Designing a minibinder against a putative Acidithiobacillus nucleotidyltransferase

The surface we are covering, on a putative nucleotidyltransferase from Acidithiobacillus, consists of a helix, an exposed strand edge and neighbouring loops, one of them acidic. Our 94-residue binder lays its second strand along that edge, its third against the helix, and its first helix beside the loops. The structures and the changes in binding all come from computation, and none has been measured.

Here is the target: MSTATEVVLQKMKADRLAVCRQLSEDYLQIAREKLLPSLIDLFDPDTIWVFGSVARRTATEDSDIDLLIVSGPGLDGVPWLKRQQMAMEAVTQTGMPFGCDIIVWTESEWKKEMRGCNGIQRECLRNNEVIYER

And here is the starting binder: GRSEKPLIVVIKIGEEEVEEVRRKLRKVRRKFGFQLANAAKKDGDKMIFQIYIRGYTEEMKKDLRKVFEEILEKYELSEEDREKVEKAIRELKS

Folding the sequences together gives this model.
């Protein structure tokens, strides 16, 4: 295999990675501009995290943005499915050009899940972007 | 025009099945541009998977319906969840 062939393949990979980084940055900017106001108003959150491919800067055109909302105490009495529906309603009304995978935990649920060391917590600890903090 | 009411489906399926459905829904969304949100939460050896679709047009209904028909055909569902998917399919018929 020729050295010239290897150089072309490496450039194609680098170009693709740059596209993924830019797309991920675009997703983050859109989330900050279009999602945060509604989510802050609805959830009075402690934090909002982005994780997954967008946080890793590997998003593609097929990627969702992965969001985790740690909701404020006013939501402690609202069941998980209802909190999820509230988030999904807000997000789908914004006209986002991409899909969203949304998790809304109360603070106590967040603390419990952090102790459990499951896959979502591990991903959040390893590769995340906090886009809102109280 | 575009739908004003969201299509909401909540079912219990396996983790790999969730990822398969997510991938199929994203392909339809990319083709047509409707609003999609979803979430999954572990519940024992399966996932509670919630799908929320807004702003789909009549043109999109066939492709969306195919995704849900495949769920009925390929995945193990409780009777309650089967009815939820069947209702979504009826909503998506012209």
């Amino acid at each position: 295999m020729s050295t010239a062939t290897e150089v072309v393949l490496q450039k194609m990979k680098a170009d693709r990675l740059a596209v993924c980084r830019q797309l991920s940055e675009d997703y983050l900017q859109i989330a900050r501009e279009k999602l945060l106001p509604s989510l802050i108003d609805l959830f009075d959150p402690d934090t909002i995290w982005v994780f997954g491919s967008v946080a890793r800067r590997t998003a593609t055109e097929d990627s969702d943005i992965d969001l985790l909302i740690v909701s404020g105490p006013g939501l402690d009495g609202v069941p998980w499915l209802k909190r999820q529906q509230m988030a999904m309603e807000a997000v789908t009304q914004t006209g986002m050009p991409f899909g969203c995978d949304i998790i809304v935990w109360t603070e106590s649920e967040w603390k419990k899940e952090m102790r459990g060391c499951n896959g979502i917590q591990r991903e959040c600890l390893r590769n995340n972007e906090v886009i809102y903090e109280r | 025009g575009r739908s004003e009411k969201p299509l909401i489906v909540v079912i219990k399926i396996g983790e790999e099945e969730v990822e398969e459905v997510r991938r199929k829904l994203r392909k339809v969304r990319r083709k047509f541009g409707f609003q999609l949100a979803n979430a999954a939460k572990k519940d024992g050896d399966k996932m509670i998977f919630q799908i929320y679709i807004r702003g789909y047009t009549e043109e999109m209904k066939k492709d969306l319906r195919k995704v849900f028909e495949e769920i009925l055909e390929k995945y193990e569902l409780s009777e309650e969840d089967r009815e939820k998917v069947e209702k979504a399919i009826r909503e998506l018929k012209s």

Each round mutates the working design, the best binder so far, and is compared with it.

Round one is L36I/Q50F/R54H. L36 makes a backbone hydrogen bond with target C100, Q50 rests against target M88, and R54 forms a salt bridge with target E89 and hydrogen-bonds to T92. The result is a predicted loss, so we keep the start. F50 reaches target L81, Q84 and Q85, but H54 only touches T92, and the backbone pairing with C100 disappears. Losing either that pairing or the salt bridge could be responsible.

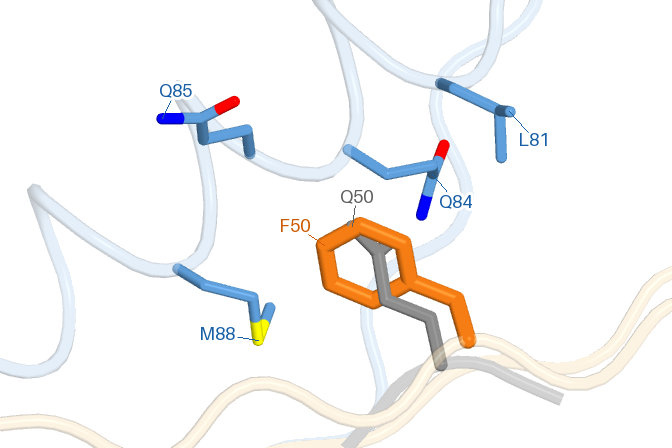
Q50F beside target L81, Q84, Q85 and M88, with the old side chain in gray, the new one in orange and the target's residues in blue. Dashes in these pictures mark polar contacts in a single prediction; only those that persist from model to model count as bonds in the text.

Round two tries R22N/K41I/R54E. R22 pairs with target D101, K41 leans on target W80, and R54 pairs with E89. A large predicted loss follows, and the binder can no longer be placed reliably. Removing positive charges and putting an acid near E89 plausibly works against this acidic surface.

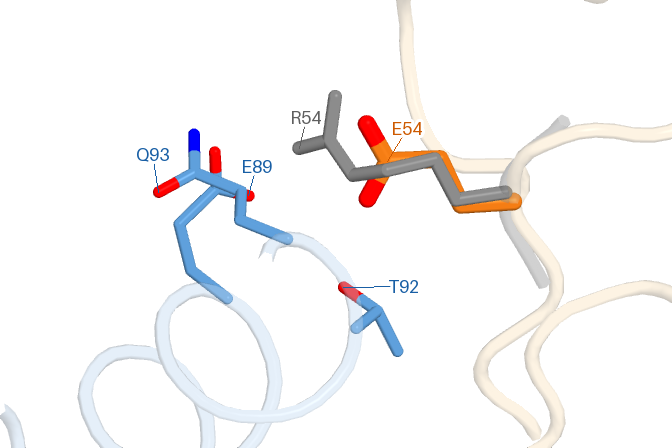
R54E, laid onto the earlier design's pose, with target E89, T92 and Q93.

In round three we make Y52M, on the third strand. The tyrosine lies across target M88, E89 and T92 and hydrogen-bonds to E89. We get a predicted gain, and M52 is carried forward. Methionine covers the same residues without the hydrogen bond, while binder A39 now meets target Q84. A flexible nonpolar chain may let the sheet settle better against the helix.

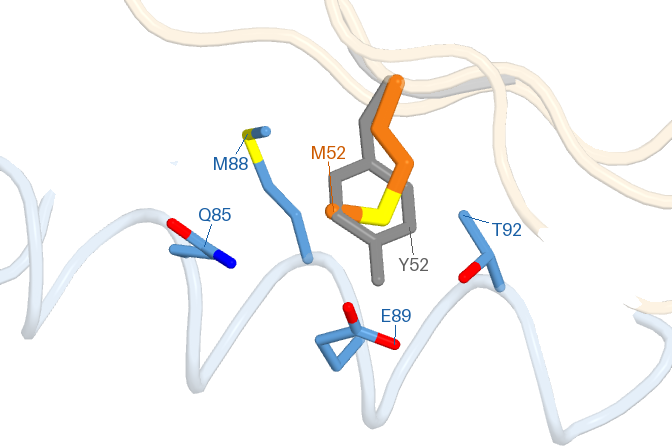
Y52M with target Q85, M88, E89 and T92.

Round four, K87E, reverses a charge on the binder's third helix, where the lysine has no lasting contact with the target. Predicted binding is essentially unchanged, and K87 stays. Binder Q35 picks up a hydrogen bond to the target's G95 backbone, but the glutamate itself is out of reach, which probably explains the indifference.

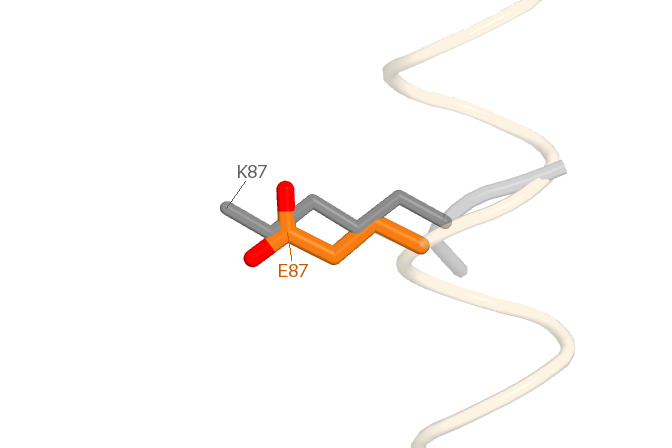
K87E, with no target residue near enough to be drawn.

Round five changes the second strand with Q35Y/A40L/K41R. Q35 sits against target T92 and G95 and hydrogen-bonds to the M96 backbone, A40 grazes target W80, and K41 rests on it. The predicted loss is large, and we discard the set. L40 and R41 touch W80 much as before, whereas Y35 gives up the bond to M96. That makes position 35 a suspect, though this round does not isolate it.

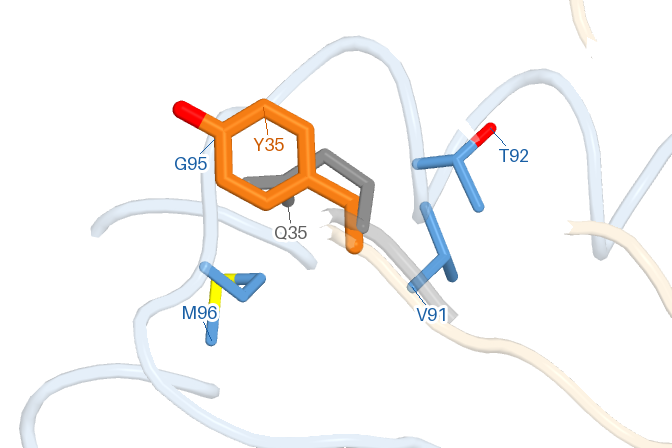
Q35Y with target V91, T92, G95 and M96.

For round six we have E4K/A39S. E4 is in a loop with no regular target contact, and A39 touches target W80 and Q84. Together they bring a predicted gain, and both join the working design. K4 stays clear of the target, but S39 hydrogen-bonds to Q84 and the I102 backbone, and binder V10 reaches target L81. A small hydroxyl seems well suited here, although the charge change may also contribute.

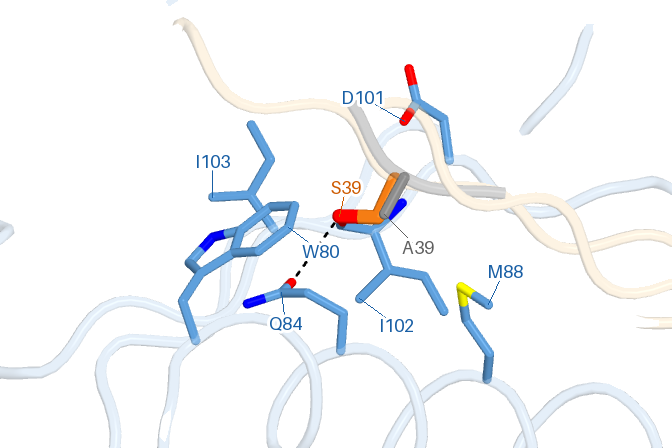
A39S with target W80, Q84, M88, D101, I102 and I103.

Round seven is A40Y, at the alanine that only brushes target W80. This yields a predicted gain, and we keep it. The ring extends to target I103 and I120, and binder R22 adds a salt bridge with target D66. Covering nonpolar surface beyond alanine's reach is a likely benefit.

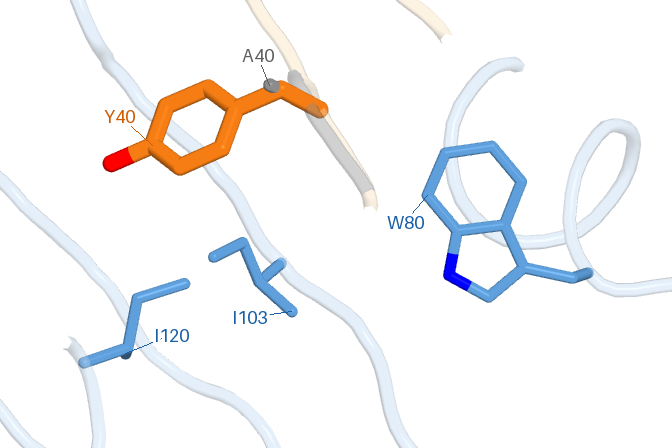
A40Y with target W80, I103 and I120.

Round eight tries M52L, where methionine spans target M88, E89 and T92. The prediction is about level, so methionine remains. Leucine covers the same patch, while binder I8 gains contact with target Q85 and binder Q50 loses contact with L81. Either medium-sized nonpolar chain appears to serve.

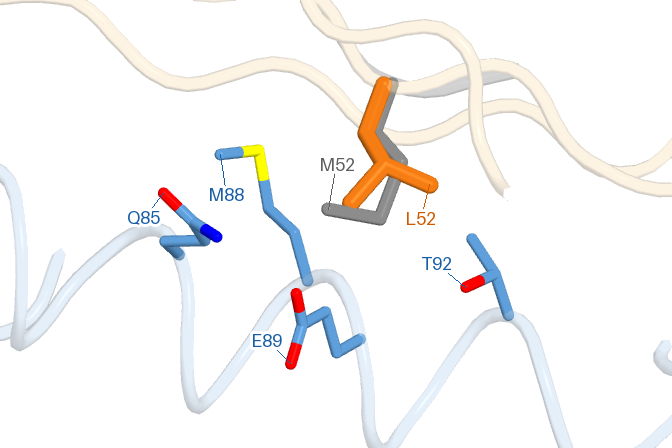
M52L with target Q85, M88, E89 and T92.

In round nine the mutation is R54L. The arginine pairs with target E89, hydrogen-bonds to T92 and lies against T92 and Q93. Here we see a large predicted loss, and arginine stays. Leucine retains only the contact with T92, suggesting that nonpolar bulk cannot replace the charge and hydrogen bonding.

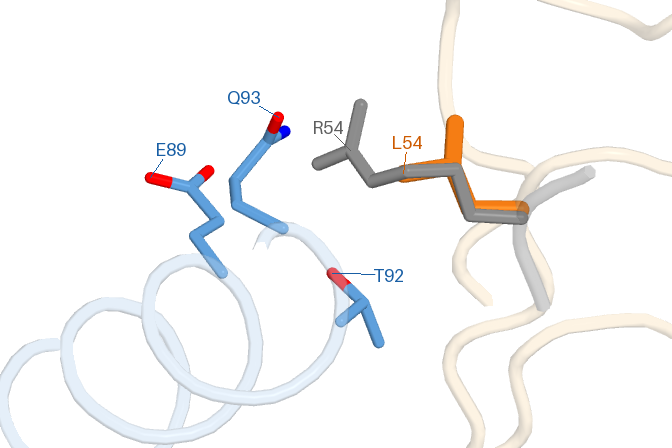
R54L with target E89, T92 and Q93.

Round ten, R54Y, replaces that same arginine beside target E89, T92 and Q93. It too is set aside with a large predicted loss. Tyrosine hardly reaches T92 and makes no hydrogen bond. A long, flexible, positive side chain seems to matter, which also fits the earlier histidine and glutamate variants.

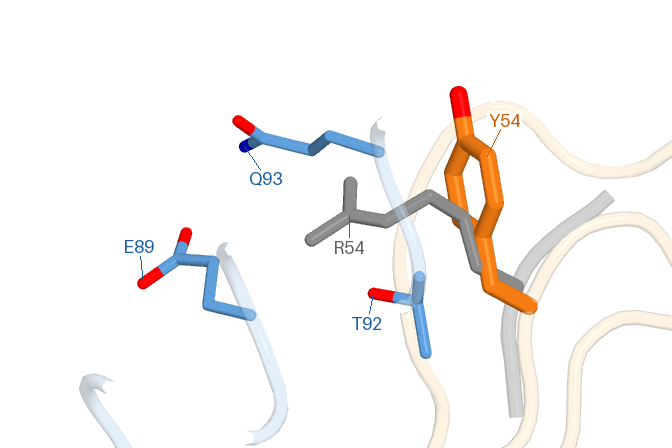
R54Y with target E89, T92 and Q93.

Round eleven combines N38S/Y40A/L64I. N38 pairs through its backbone with target C100 and I102 and hydrogen-bonds to D101, Y40 covers target I103 and I120, and binder L64, in the second helix, has no persistent target contact. The combination is a predicted gain and becomes the working design. S38 preserves the asparagine's bonds, while the ring's contacts and R22's bridge to D66 vanish. Binder R30 gains a salt bridge with target E61, and R22 adds close contact with D101. Perhaps the binder seats differently, but the contacts do not clearly explain the result, and it does not show that removing tyrosine helps by itself.

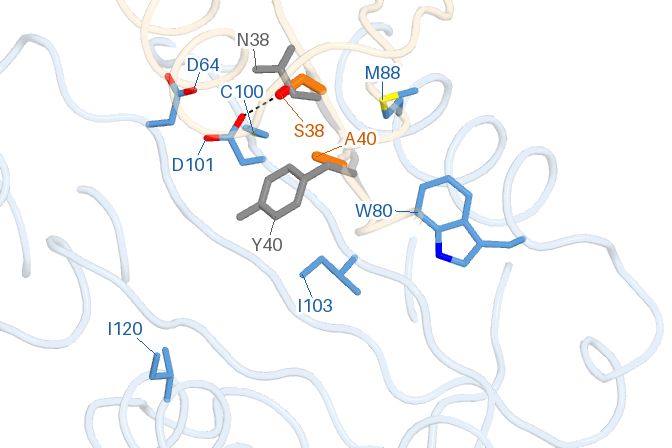
N38S and Y40A with target D64, W80, M88, C100, D101, I103 and I120.

Round twelve is R22E, at the first-helix arginine that lies against target D101 and forms a salt bridge with it. The reversal causes a large predicted loss and is dropped. Glutamate now faces the aspartate, and the binder also loses the bonds from S38 to D101 and from R30 to E61. Repulsion probably unsettles the surrounding interface.

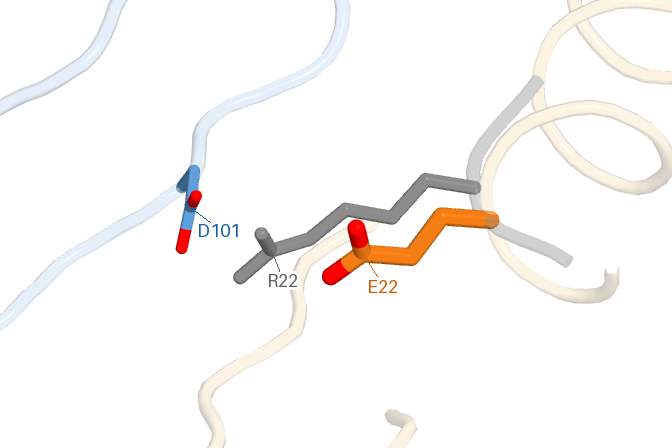
R22E with target D101.

Round thirteen tests Q35D alone, where glutamine touches target T92 and G95 and bonds to the M96 backbone. With a large predicted loss, it is not retained. No dependable binding arrangement emerges, so we cannot read new contacts. Aspartate is shorter, charged and unable to donate a side-chain hydrogen bond, and it may share with tyrosine a failure to engage that backbone.

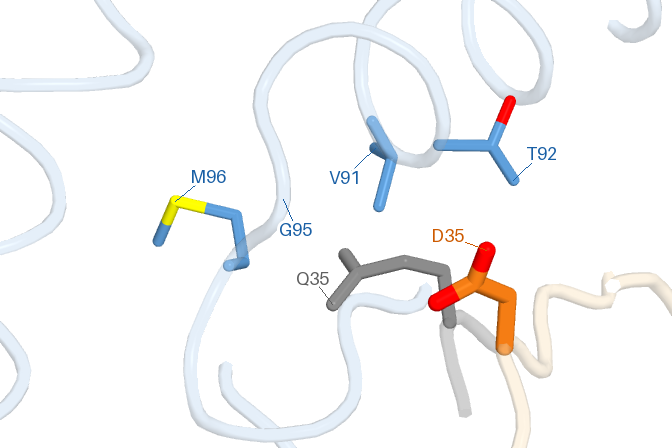
Q35D with target V91, T92, G95 and M96.

Round fourteen alters the first helix with R22A/R26K/R30E. R22 pairs with target D101, R26 pairs with target D64 and bonds to the D62 backbone, and R30 pairs with E61 and D62. The predicted loss is large, so the arginines stay. A22 loses contact, K26 keeps only the salt bridge, and E30 sits near the like-charged D62. Weaker charge matching is the likely cause, though we cannot apportion it.

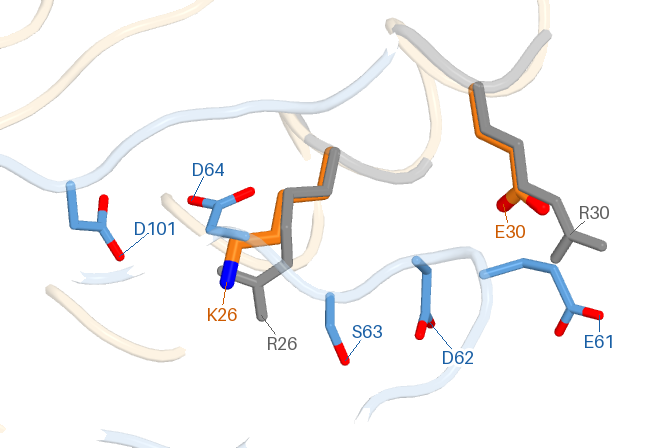
R26K and R30E with target E61, D62, S63, D64 and D101.

Round fifteen brings V10A/Q35L/S39N. V10 touches target L81, Q35 bonds to the target's M96 backbone, and S39 bonds to Q84 and the I102 backbone. Out comes a large predicted loss, and the working design stands. The complex is too uncertain to inspect. Leucine cannot make glutamine's hydrogen bond, asparagine may crowd the serine's site, and alanine may fall short of L81.

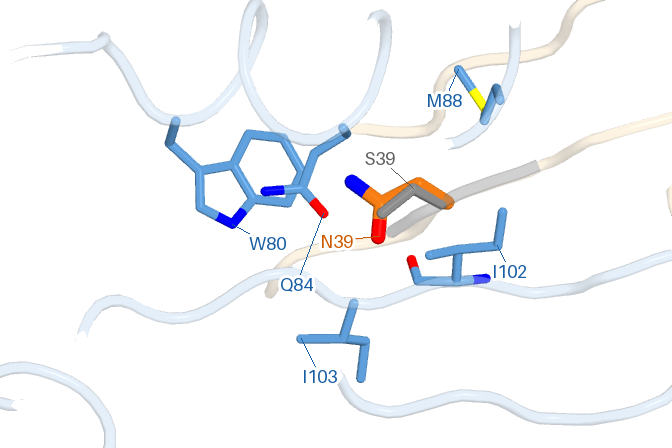
S39N, laid onto the earlier design's pose, with target W80, Q84, M88, I102 and I103.

Round sixteen is I8T/M52Q. I8, on the first strand, skims target Q85, and M52 spans target M88, E89 and T92. We decline the pair, which gives a large predicted loss. T8 loses contact, while Q52 covers the same patch and even hydrogen-bonds to T92. Binder R30's bridge to E61 and Q50's bond to the L81 backbone also go. Burying a polar amide may be costly, or threonine may disturb the binder's own packing.

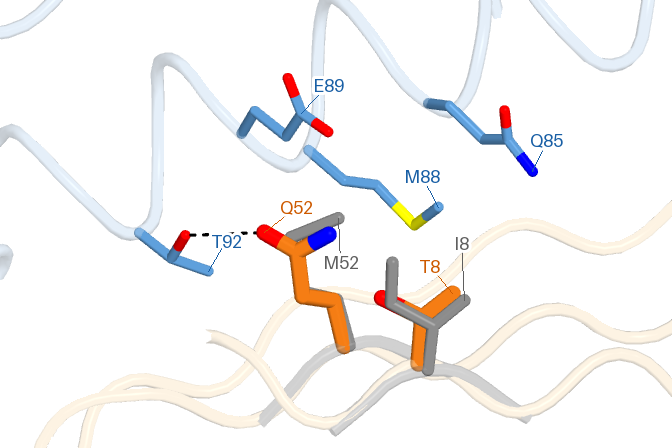
M52Q and I8T with target Q85, M88, E89 and T92.

The best design overall is the one from round eleven, carrying E4K/N38S/A39S/Y52M/L64I. It shows a large predicted gain over the start, with a confidently modelled interface.

Its sequence is: GRSKKPLIVVIKIGEEEVEEVRRKLRKVRRKFGFQLASSAKKDGDKMIFQIMIRGYTEEMKKDIRKVFEEILEKYELSEEDREKVEKAIRELKS

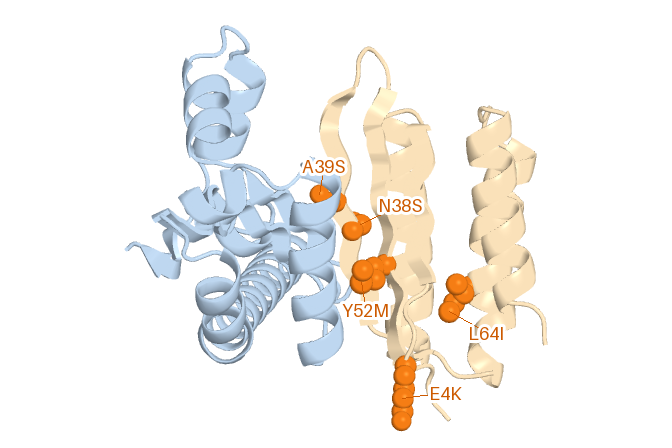
The whole final complex, with the target in pale blue, the binder in pale orange and the side chains that differ from the start as orange spheres.

So what does this target want? The predictions favor a strand that pairs with target C100 and I102 through the backbone of binder positions 36 and 38, with serine at 39 bonding to target Q84 and I102. Beside it, they favor arginines at binder positions 22, 26 and 30, facing target D101, D64, D62 and E61, although only 22 is tested alone.

Along the target's helix and the loop after it, they favor methionine or leucine at binder position 52, glutamine at 35 for the M96 backbone, and arginine at 54. That arginine holds target T92 and Q93 in the final model, where its earlier salt bridge with E89 is no longer seen. Tyrosine at 40 helps in one setting, but the best design does without it.

The predictions argue against acids facing the target's acidic residues, against replacing Q35 or R54, and, less firmly, against glutamine at 52. An added hydrogen bond or a larger side chain is worth having only if the rest of the modelled interface holds together.